How does an antibody grip a surface made mostly of charged and polar side chains, many of them on loops? Water already suits such groups, so a binder has to replace the interactions it takes away. That is the problem posed by our site on an RNA pyrophosphohydrolase from Planococcaceae.

Here is the target sequence: MMVELRKKVLAYITRGDGPDQQLLVYTMKDHPESGVQVPGGTIDRGELLMDALYREIEEETGILKDDLVLIGKLAKNTYFPRHRDRKYERTIFQLEYKGDGPDQWEHTVTGEGKDQGLELEIRWMRLSDIPDLAEKQDMAIDAL

And here is the starting antibody Fv: VH: QITLKESGPTLVKPTQTLTLTCTVSGFSLTSYNVHWIRQPPGKALEWLGVIFYNGKTLYNAAFMSRLTITKDNSKNQVVLTMNNMDPVDTATYYCARYNHPIGELDYWGQGTLVTVSS VL: DIQMTQSPSSLSASVGDRVTITCKASQDINEDVAWYQQKPGKAPKLLIYDASTRLTGVPDRFSGSGYGTDFTFTISSLQPEDIATYFCQQSKKQRATFGQGTKLEIK

This is the structural model for those sequences.
């Protein structure tokens, strides 16, 4: 019997160059124990990987595909979550932000999933200031 | 201490409107969603609807024509209104808090039995 | 809507027995299953989320497993205080749906 493989996607949305380069991150309003995160989620059965990437970005940040330029894939790795008997495959993409939106904002997660209605606080953070991210989401930061 | 408590009439006649109030303590209605669930005697739990922290609602399609959920954040109250009650609506009614970090209903009220009969 | 089909509907077992309850979802819900204990006359109490994660304070005799559509809840050594009805719930969507429950009795 094969171990169930779950496919996940993360978005490293960047702006700026060199020492001023920034990454888009969020926290859950009123839930600081959930840590600092980047946009992402599970690729649904039958969903194209790139559709999932843009869908998760829009649901969690409100940023539309037209404000993003796909730079490329940074990493693809697998891990076993500590408390589960299943294998996760995580693909991490870099996208460059070309919009003119604010430096921080609040966004209500859309869609019908577990996170529907969750209020996120979204902001840009310099790469040098990135803390450890939730669930090892920072594992490809060095590839930027 | 996180608590939820349902209050309202325990006996309603057919065709009347049921109004139940869920009073919450230990958390803010501006930060958490609240769900209503009912359980007919000896039967499965049946999800009725949710009011999100921002005031938007989502209802079970089977009930949406006669169900309204509202809230007052400053009074810590969530209100269920169900029109045109029928004996088949006899059930224990619960309100429950949705915990986004775990993605589940982590605290439930004790429930209130509502009997619909002539 | 996502249907949750639970079996058995009732079960009688002795103290110390291993008890197994199953739930089948009508579509793939990943690991998004919760298990609840409901004692007579009381509200449901969350025991397990994400199919296998115990809530803090839940005894380790309670466990869960599964992914996709087929899920299992286990009590490894039944205790007298475990008399209850047990429910699964899909939590892939906030439009929750519940299994019909398994009434557990002690012989």
């Amino acid at each position: 019997m094969m171990v169930e493989l779950r496919k996940k996607v993360l978005a490293y949305i960047t702006r700026g160059d060199g020492p001023d380069q920034q990454l888009l991150v969020y926290t859950m309003k009123d839930h600081p124990e959930s840590g600092v995160q980047v946009p992402g989620g599970t690729i649904d059965r039958g969903e194209l990987l790139m559709d999932a990437l843009y869908r998760e970005i829009e649901e969690e940040t409100g940023i539309l595909k037209d404000d993003l330029v796909l730079i490329g894939k940074l990493a693809k790795n697998t891990y076993f979550p500590r408390h589960r008997d299943r294998k996760y495959e995580r693909t991490i993409f870099q996208l460059e932000y070309k919009g003119d939106g604010p430096d921080q904002w609040e966004h209500t997660v859309t869609g019908e999933g577990k996170d529907q209605g969750l209020e996120l606080e979204i902001r840009w953070m310099r790469l040098s200031d990135i803390p450890d991210l939730a669930e090892k989401q920072d594992m490809a930061i060095d590839a930027l | 201490q996180i608590t939820l408590k349902e209050s309202g009439p325990t006996l309603v006649k057919p065709t009347q409107t049921l109004t139940l109030t869920c009073t919450v303590s230990g958390f803010s209605l501006t930060s958490y969603n609240v769900h209503w669930i009912r359980q007919p005697p000896g039967k499965a739990l049946e999800w009725l609807g949710v009011i999100f922290y921002n005031g938007k609602t989502l209802y079970n399609a089977a009930f949406m024509s006669r169900l309204t959920i509202t809230k007052d954040n400053s009074k810590n109250q969530v209100v269920l209104t169900m029109n045109n009650m029928d004996p088949v609506d006899t059930a224990t009614y619960y309100c429950a808090r949705y915990n986004h970090p775990i993605g589940e209903l982590d605290y439930w009220g004790q429930g209130t039995l509502v009997t619909v009969s002539s | 809507d996502i249907q949750m089909t639970q079996s058995p509907s009732s079960l009688s077992a002795s103290v110390g027995d291993r008890v197994t309850i199953t739930c089948k979802a009508s579509q793939d819900i990943n690991e998004d299953v919760a298990w609840y204990q409901q004692k007579p006359g009381k509200a449901p109490k969350l025991l397990i989320y994400d199919a296998s994660t115990r809530l803090t304070g839940v005894p380790d005799r309670f466990s869960g497993s599964g992914y996709g559509t087929d899920f299992t809840f286990t009590i490894s050594s039944l205790q007298p205080e475990d008399i209850a009805t047990y429910f699964c719930q899909q939590s892939k969507k906030q439009r929750a749906t519940f299994g019909q429950g398994t009434k557990l009795e002690i012989k």

Antibody residues are labelled heavy or light and numbered sequentially along each chain. Every structure here is predicted, and every effect comes from comparing modelled interfaces, with nothing measured. Each variant is judged against the working design, the best one so far.

## Variant 1

We begin with light S52D+Q94R, putting an acid in CDR-L2 and a base in CDR-L3. The starting antibody has no reliable placement on the target, so we cannot say what its residues touch. Predicted affinity falls. The variant cannot be placed either, which leaves the cause unknown.

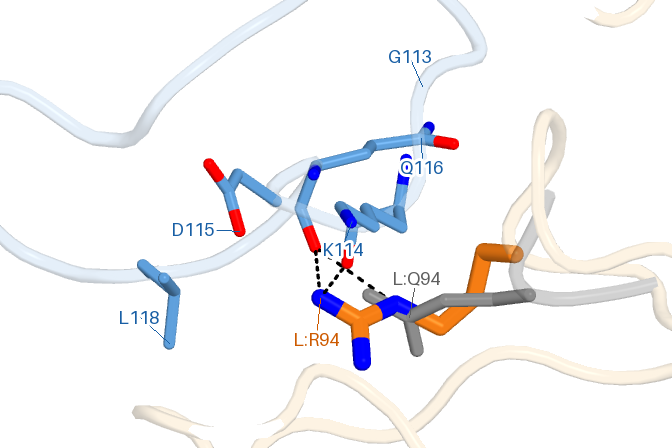
Light Q94R, with the old side chain gray, the new one orange, and target Gly113 through Gln116 and Leu118 blue. In every panel, a dashed line is a polar contact in that particular model; the text goes by what most predictions agree on, which may be fewer bonds.

## Variant 2

Heavy S31T+F52L adds a methyl group in CDR-H1 and trades an aromatic ring for a branched chain in CDR-H2. The modelled interaction gets weaker, with no trustworthy contacts to tell us why.

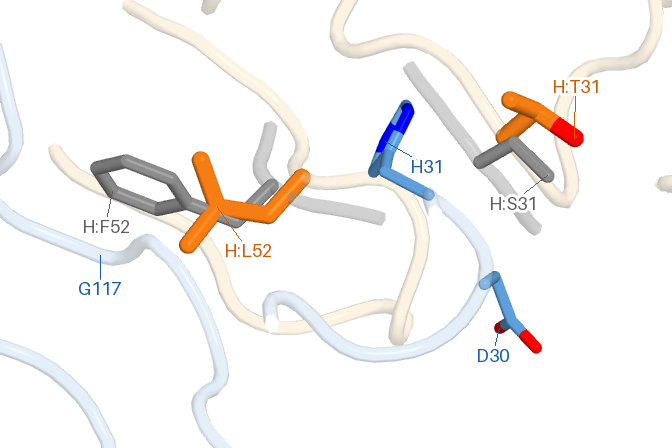
Heavy S31T+F52L near target Asp30, His31 and Gly117, with the old binder overlaid on the new pose.

## Variant 3

Heavy Y98A + light S91W removes a ring from CDR-H3 and installs a larger one in CDR-L3. This redistribution of bulk is computed to be unfavorable, and the docking stays uncertain.

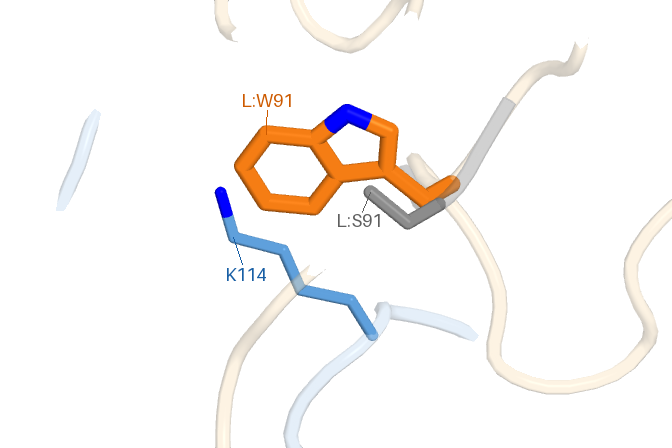
Light S91W with target Lys114.

## Variant 4

Next, heavy Y32M + light E31I makes the first loop of each chain less polar, removing a hydroxyl and a charge. The pair is expected to hurt, and no clear binding mode emerges.

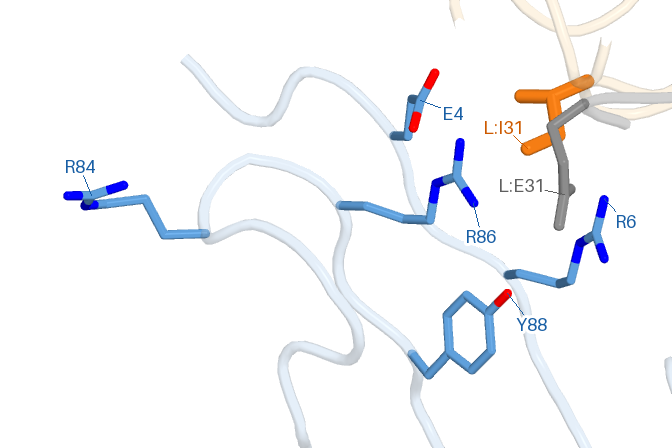
Light E31I with target Glu4, Arg6, Arg84, Arg86 and Tyr88.

## Variant 5

Light S52Q+S91D exchanges two small serines for an amide and an acid. Predicted affinity falls, with the antibody's position still unresolved.

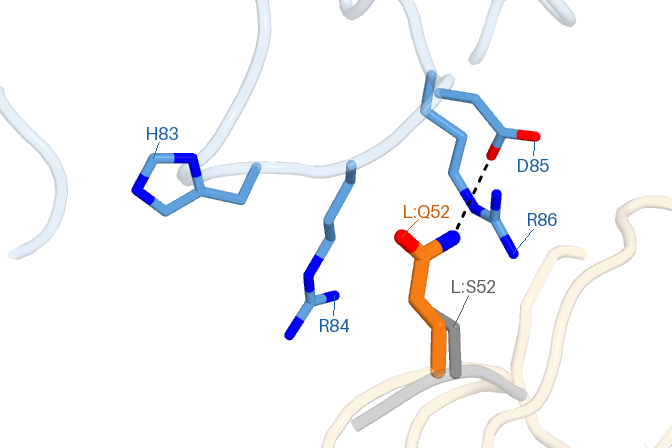
Light S52Q beside target His83 through Arg86.

## Variant 6

Heavy Y32F+H100T strips a hydroxyl from CDR-H1 and shrinks a CDR-H3 side chain. The modelled interface deteriorates, though its geometry is too uncertain to interpret.

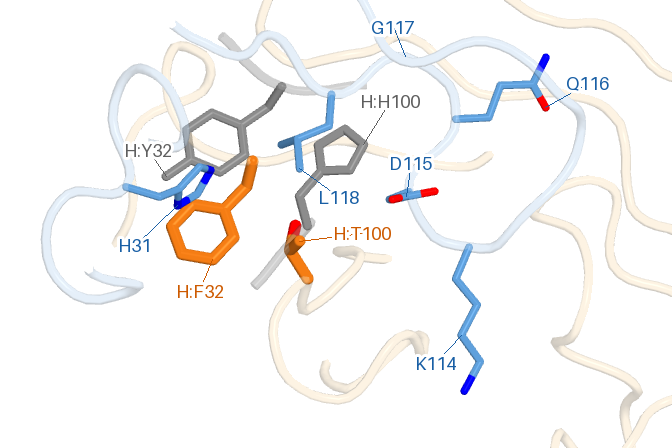
Heavy Y32F+H100T with target His31 and Lys114 through Leu118.

## Variant 7

With heavy Y32N+F52H, two aromatic residues give way to smaller, more polar ones. The change is computed to be unfavorable, again without a dependable structure.

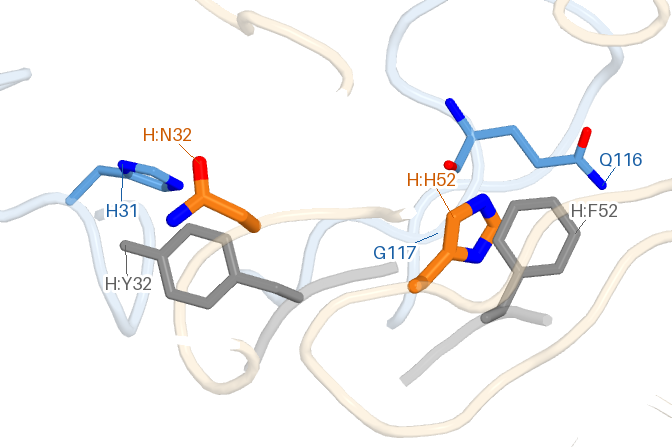
Heavy Y32N+F52H with target His31, Gln116 and Gly117.

## Variant 8

Heavy F52Y+Y98R adds a hydroxyl to CDR-H2 and a positive charge to CDR-H3. The modelled interaction gets weaker, and we cannot assign partners to either group.

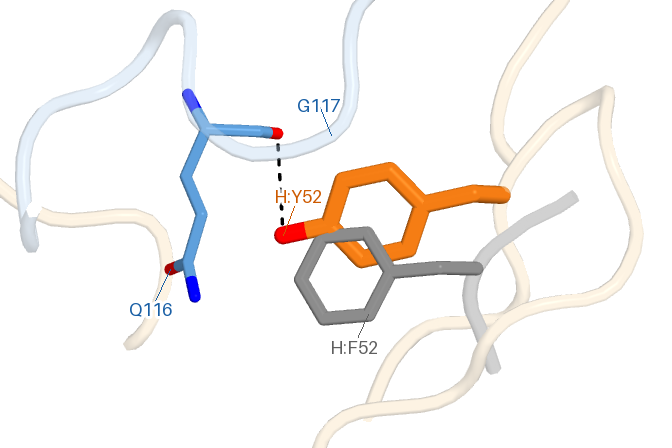
Heavy F52Y beside target Gln116 and Gly117.

## Variant 9

In heavy I102Q + light D50Q, glutamine replaces a hydrophobic residue in CDR-H3 and an acid in CDR-L2. This is expected to hurt, and the placement remains in doubt.

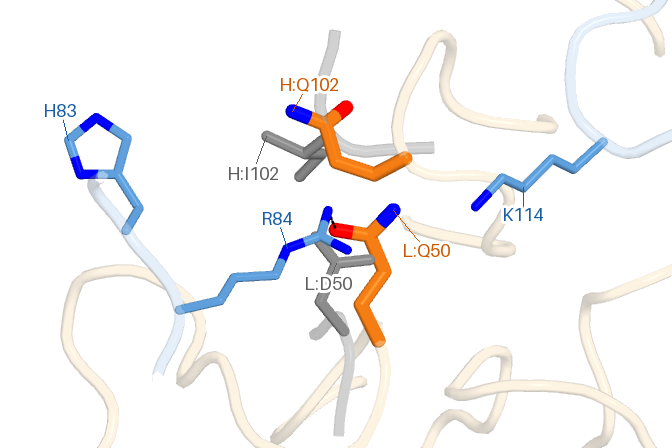
Heavy I102Q + light D50Q with target His83, Arg84 and Lys114.

## Variant 10

Light E31Q+S52N puts neutral amides in CDR-L1 and CDR-L2. Predicted affinity falls without a settled orientation, so our working design is still the starting antibody.

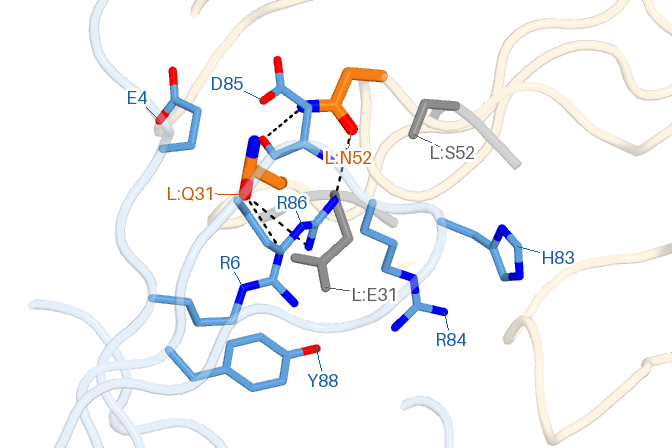
Light E31Q+S52N with target Glu4, Arg6, His83 through Arg86, and Tyr88.

## Variant 11

Heavy N33F+P101F puts phenylalanine in CDR-H1 and CDR-H3, replacing residues whose contacts are unknown. The modelled interaction gets much stronger, and this becomes the working design.

Now we have a structure to read. Heavy Phe33 lies against target Gly117 and Leu118, while heavy Phe101 rests on target His31, Glu33 and Ser34. Glycine leaves its backbone accessible to a flat ring, leucine offers a nonpolar surface, and histidine can make a good aromatic partner. The rings plausibly anchor the antibody on these patches, and losing proline may also reshape CDR-H3. They arrive together, so we cannot divide the credit.

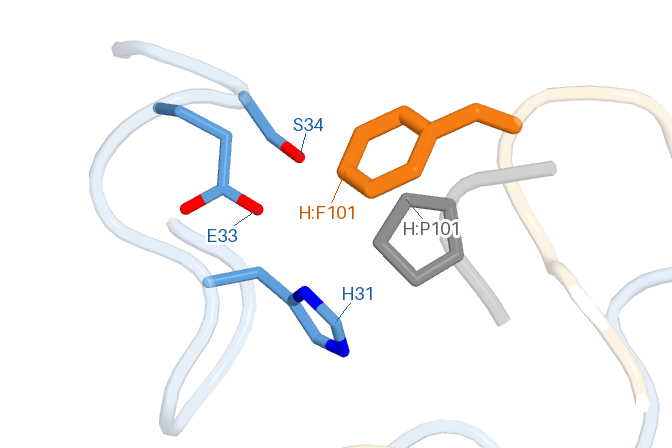
Heavy P101F with target His31, Glu33 and Ser34.

## Variant 12

Consider heavy Y53K + light D50Y. Heavy Tyr53, in CDR-H2, sits against target Leu118 and Glu119. Light Asp50 forms salt bridges with target Arg84 and Lys114, and its backbone hydrogen-bonds to Arg86. Predicted affinity rises, and we carry both mutations forward.

Heavy Lys53 only grazes the target, but light Tyr50 lies along target Arg84 and hydrogen-bonds to it. Nearby, light Glu31 gains a hydrogen bond and packing with target Tyr88, and light Tyr67 meets target Arg86. Tyrosine suits arginine, offering both a flat face and a polar tip, so the gain may come from the light chain, although neither mutation is tested alone.

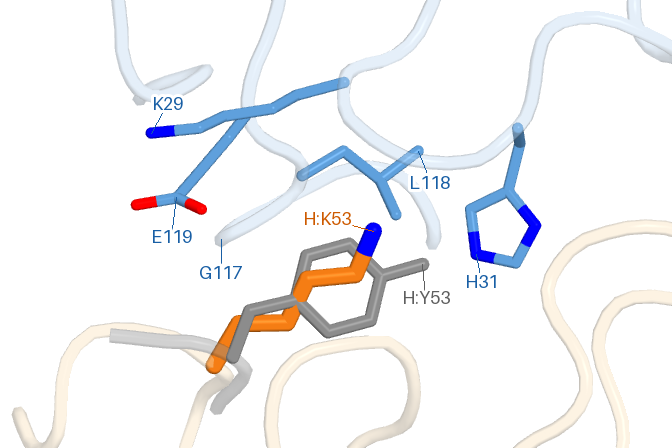
Heavy Y53K with target Lys29, His31 and Gly117 through Glu119.

## Variant 13

Light D28I+S91T replaces a CDR-L1 aspartate that lies against target Arg45 in a salt bridge, and a serine that just brushes target Lys114. The modelled interface deteriorates.

Light Ile28 still touches Arg45 but cannot pair with its charge, while light Thr91 gains hydrogen bonds to Lys114. The lost salt bridge may outweigh those bonds. Alternatively, light position 91 may prefer a small residue, since tryptophan and aspartate there also belong to unfavorable pairs.

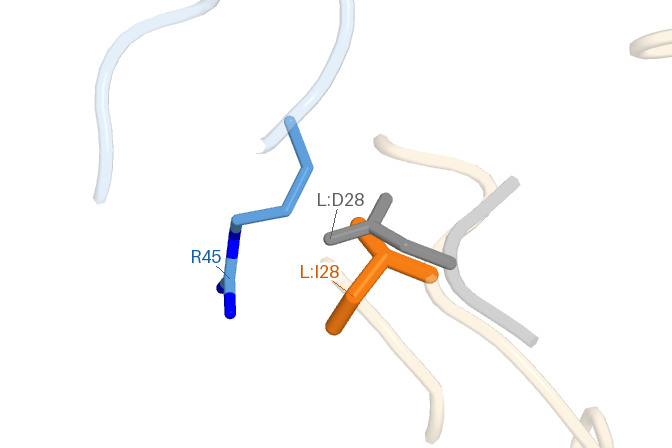
Light D28I beside target Arg45.

## Variant 14

Heavy F33N + light Y50D restores two starting residues, removing the rings that cover target Gly117 and Leu118 on one side and Arg84 on the other. Predicted affinity falls sharply.

The antibody can no longer be placed reliably, even with heavy Phe101 present. Because light Asp50 is compatible with a defined complex in variant 11, suspicion falls on losing heavy Phe33. That remains an inference, since heavy position 53 also differs.

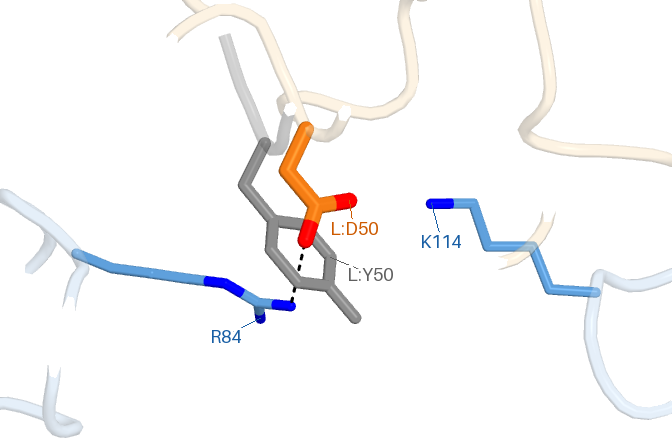
Light Y50D with target Arg84 and Lys114.

## Variant 15

Heavy Y98T + light Y50F alters two tyrosines. The heavy one hydrogen-bonds to the backbone of target Lys114, and the light one holds target Arg84 through packing and a hydrogen bond. The pair is computed to be strongly unfavorable.

Heavy Thr98 finds no consistent partner, and light Phe50 leaves Arg84 and merely skims Lys114. Heavy His100 also loses its packing against target Met28, as does light Asp32 against Lys114. New hydrogen bonds from heavy Lys53 and light Gln94 to the target backbone fail to compensate. One or both tyrosines probably help position the surrounding loops.

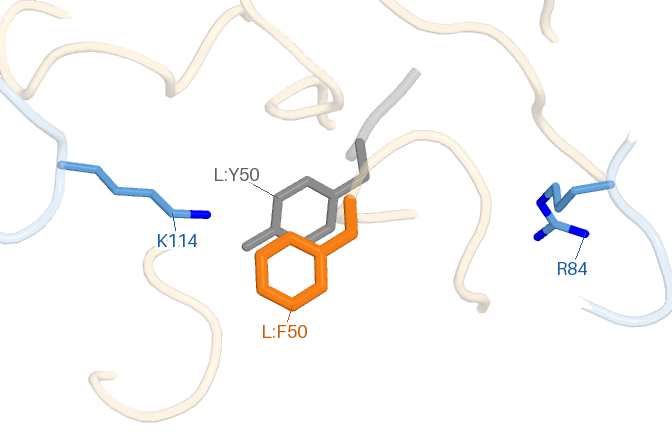
Light Y50F with target Arg84 and Lys114.

## Variant 16

In heavy K53T + light Q94R, the outgoing lysine has only glancing contact with target Lys29, His31, Leu118 and Glu119. The glutamine hydrogen-bonds to the backbone of target Lys114. The modelled interface improves, and both mutations enter the working design.

Heavy Thr53 hydrogen-bonds to Glu119, and heavy Asn54 settles against that same residue. Light Arg94 keeps the Lys114 bond, adds one to the backbone of target Gln116, and lies along both residues. Its own backbone pairs with that of target Glu112. A short hydroxyl side chain and a long hydrogen-bond donor each seem to fit their surroundings, and either could explain the gain. Recall that light Q94R is part of an unfavorable pair in variant 1, so its companion mutation or the background may matter.

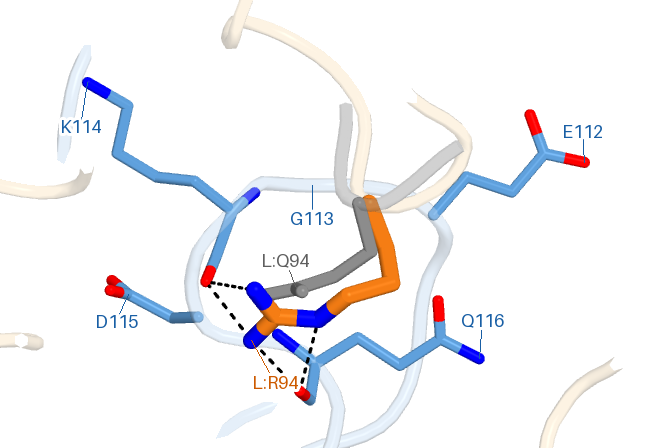
Light Q94R with target Glu112 through Gln116.

## Variant 17

Heavy S31A + light S52K changes two serines. The heavy one hydrogen-bonds through its backbone to target His31, and the light one scarcely reaches target Asp85. The modelled interaction gets weaker, so the working design stands.

Heavy Ala31 keeps the backbone bond, light Lys52 only brushes target Glu4 and Asp85, and the backbone of light Tyr50 gains a bond to target Arg86. These contacts do not explain the decline.

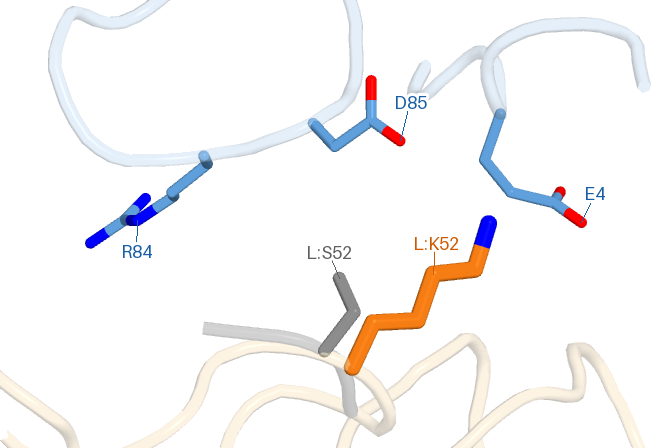
Light S52K with target Glu4, Arg84 and Asp85.

## What the target wants

The best design overall is variant 16, carrying heavy N33F+Y53T+P101F and light D50Y+Q94R: VH: QITLKESGPTLVKPTQTLTLTCTVSGFSLTSYFVHWIRQPPGKALEWLGVIFTNGKTLYNAAFMSRLTITKDNSKNQVVLTMNNMDPVDTATYYCARYNHFIGELDYWGQGTLVTVSS VL: DIQMTQSPSSLSASVGDRVTITCKASQDINEDVAWYQQKPGKAPKLLIYYASTRLTGVPDRFSGSGYGTDFTFTISSLQPEDIATYFCQQSKKRRATFGQGTKLEIK

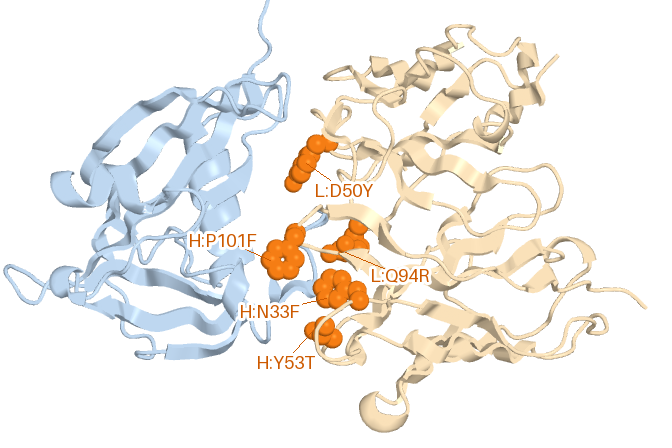
The whole final complex, with the target pale blue, the binder pale orange, and side chains that differ from the start as orange spheres.

Its predicted affinity is far above that of the start, although confidence in the modelled interface is only moderate. Because the mutations come in pairs, preferences at single positions remain inferences.

On the heavy chain, the predictions favor an aromatic cluster: Phe33 over target Gly117 and Leu118, and Phe101 over target His31, Glu33 and Ser34. Heavy Tyr32, Phe52 and His100 fill out those patches. Hydroxyl groups supply the polar links, from heavy Tyr98 to the backbone of target Lys114 and from heavy Thr53 to target Glu119.

On the light chain, they favor Tyr50 against target Arg84 and Arg94 along the target loop from Glu112 to Gln116, surrounded by complementary charges. Light Asp28 pairs with target Arg45, light Glu31 with Arg6 and Arg86, and light Asp32 with Arg6 and Lys114. Light Lys92 and Lys93 meet target Asp44 and Glu112, respectively.

The predictions argue against shrinking the heavy-chain aromatic cluster, replacing heavy Tyr98 or light Tyr50, or neutralizing light Asp28 or Glu31. No variant that enlarges light Ser52 or Ser91 is expected to help, either. For all its charge, this site is modelled to prefer a binder that lays rings on its few packing surfaces and matches the polar groups around them.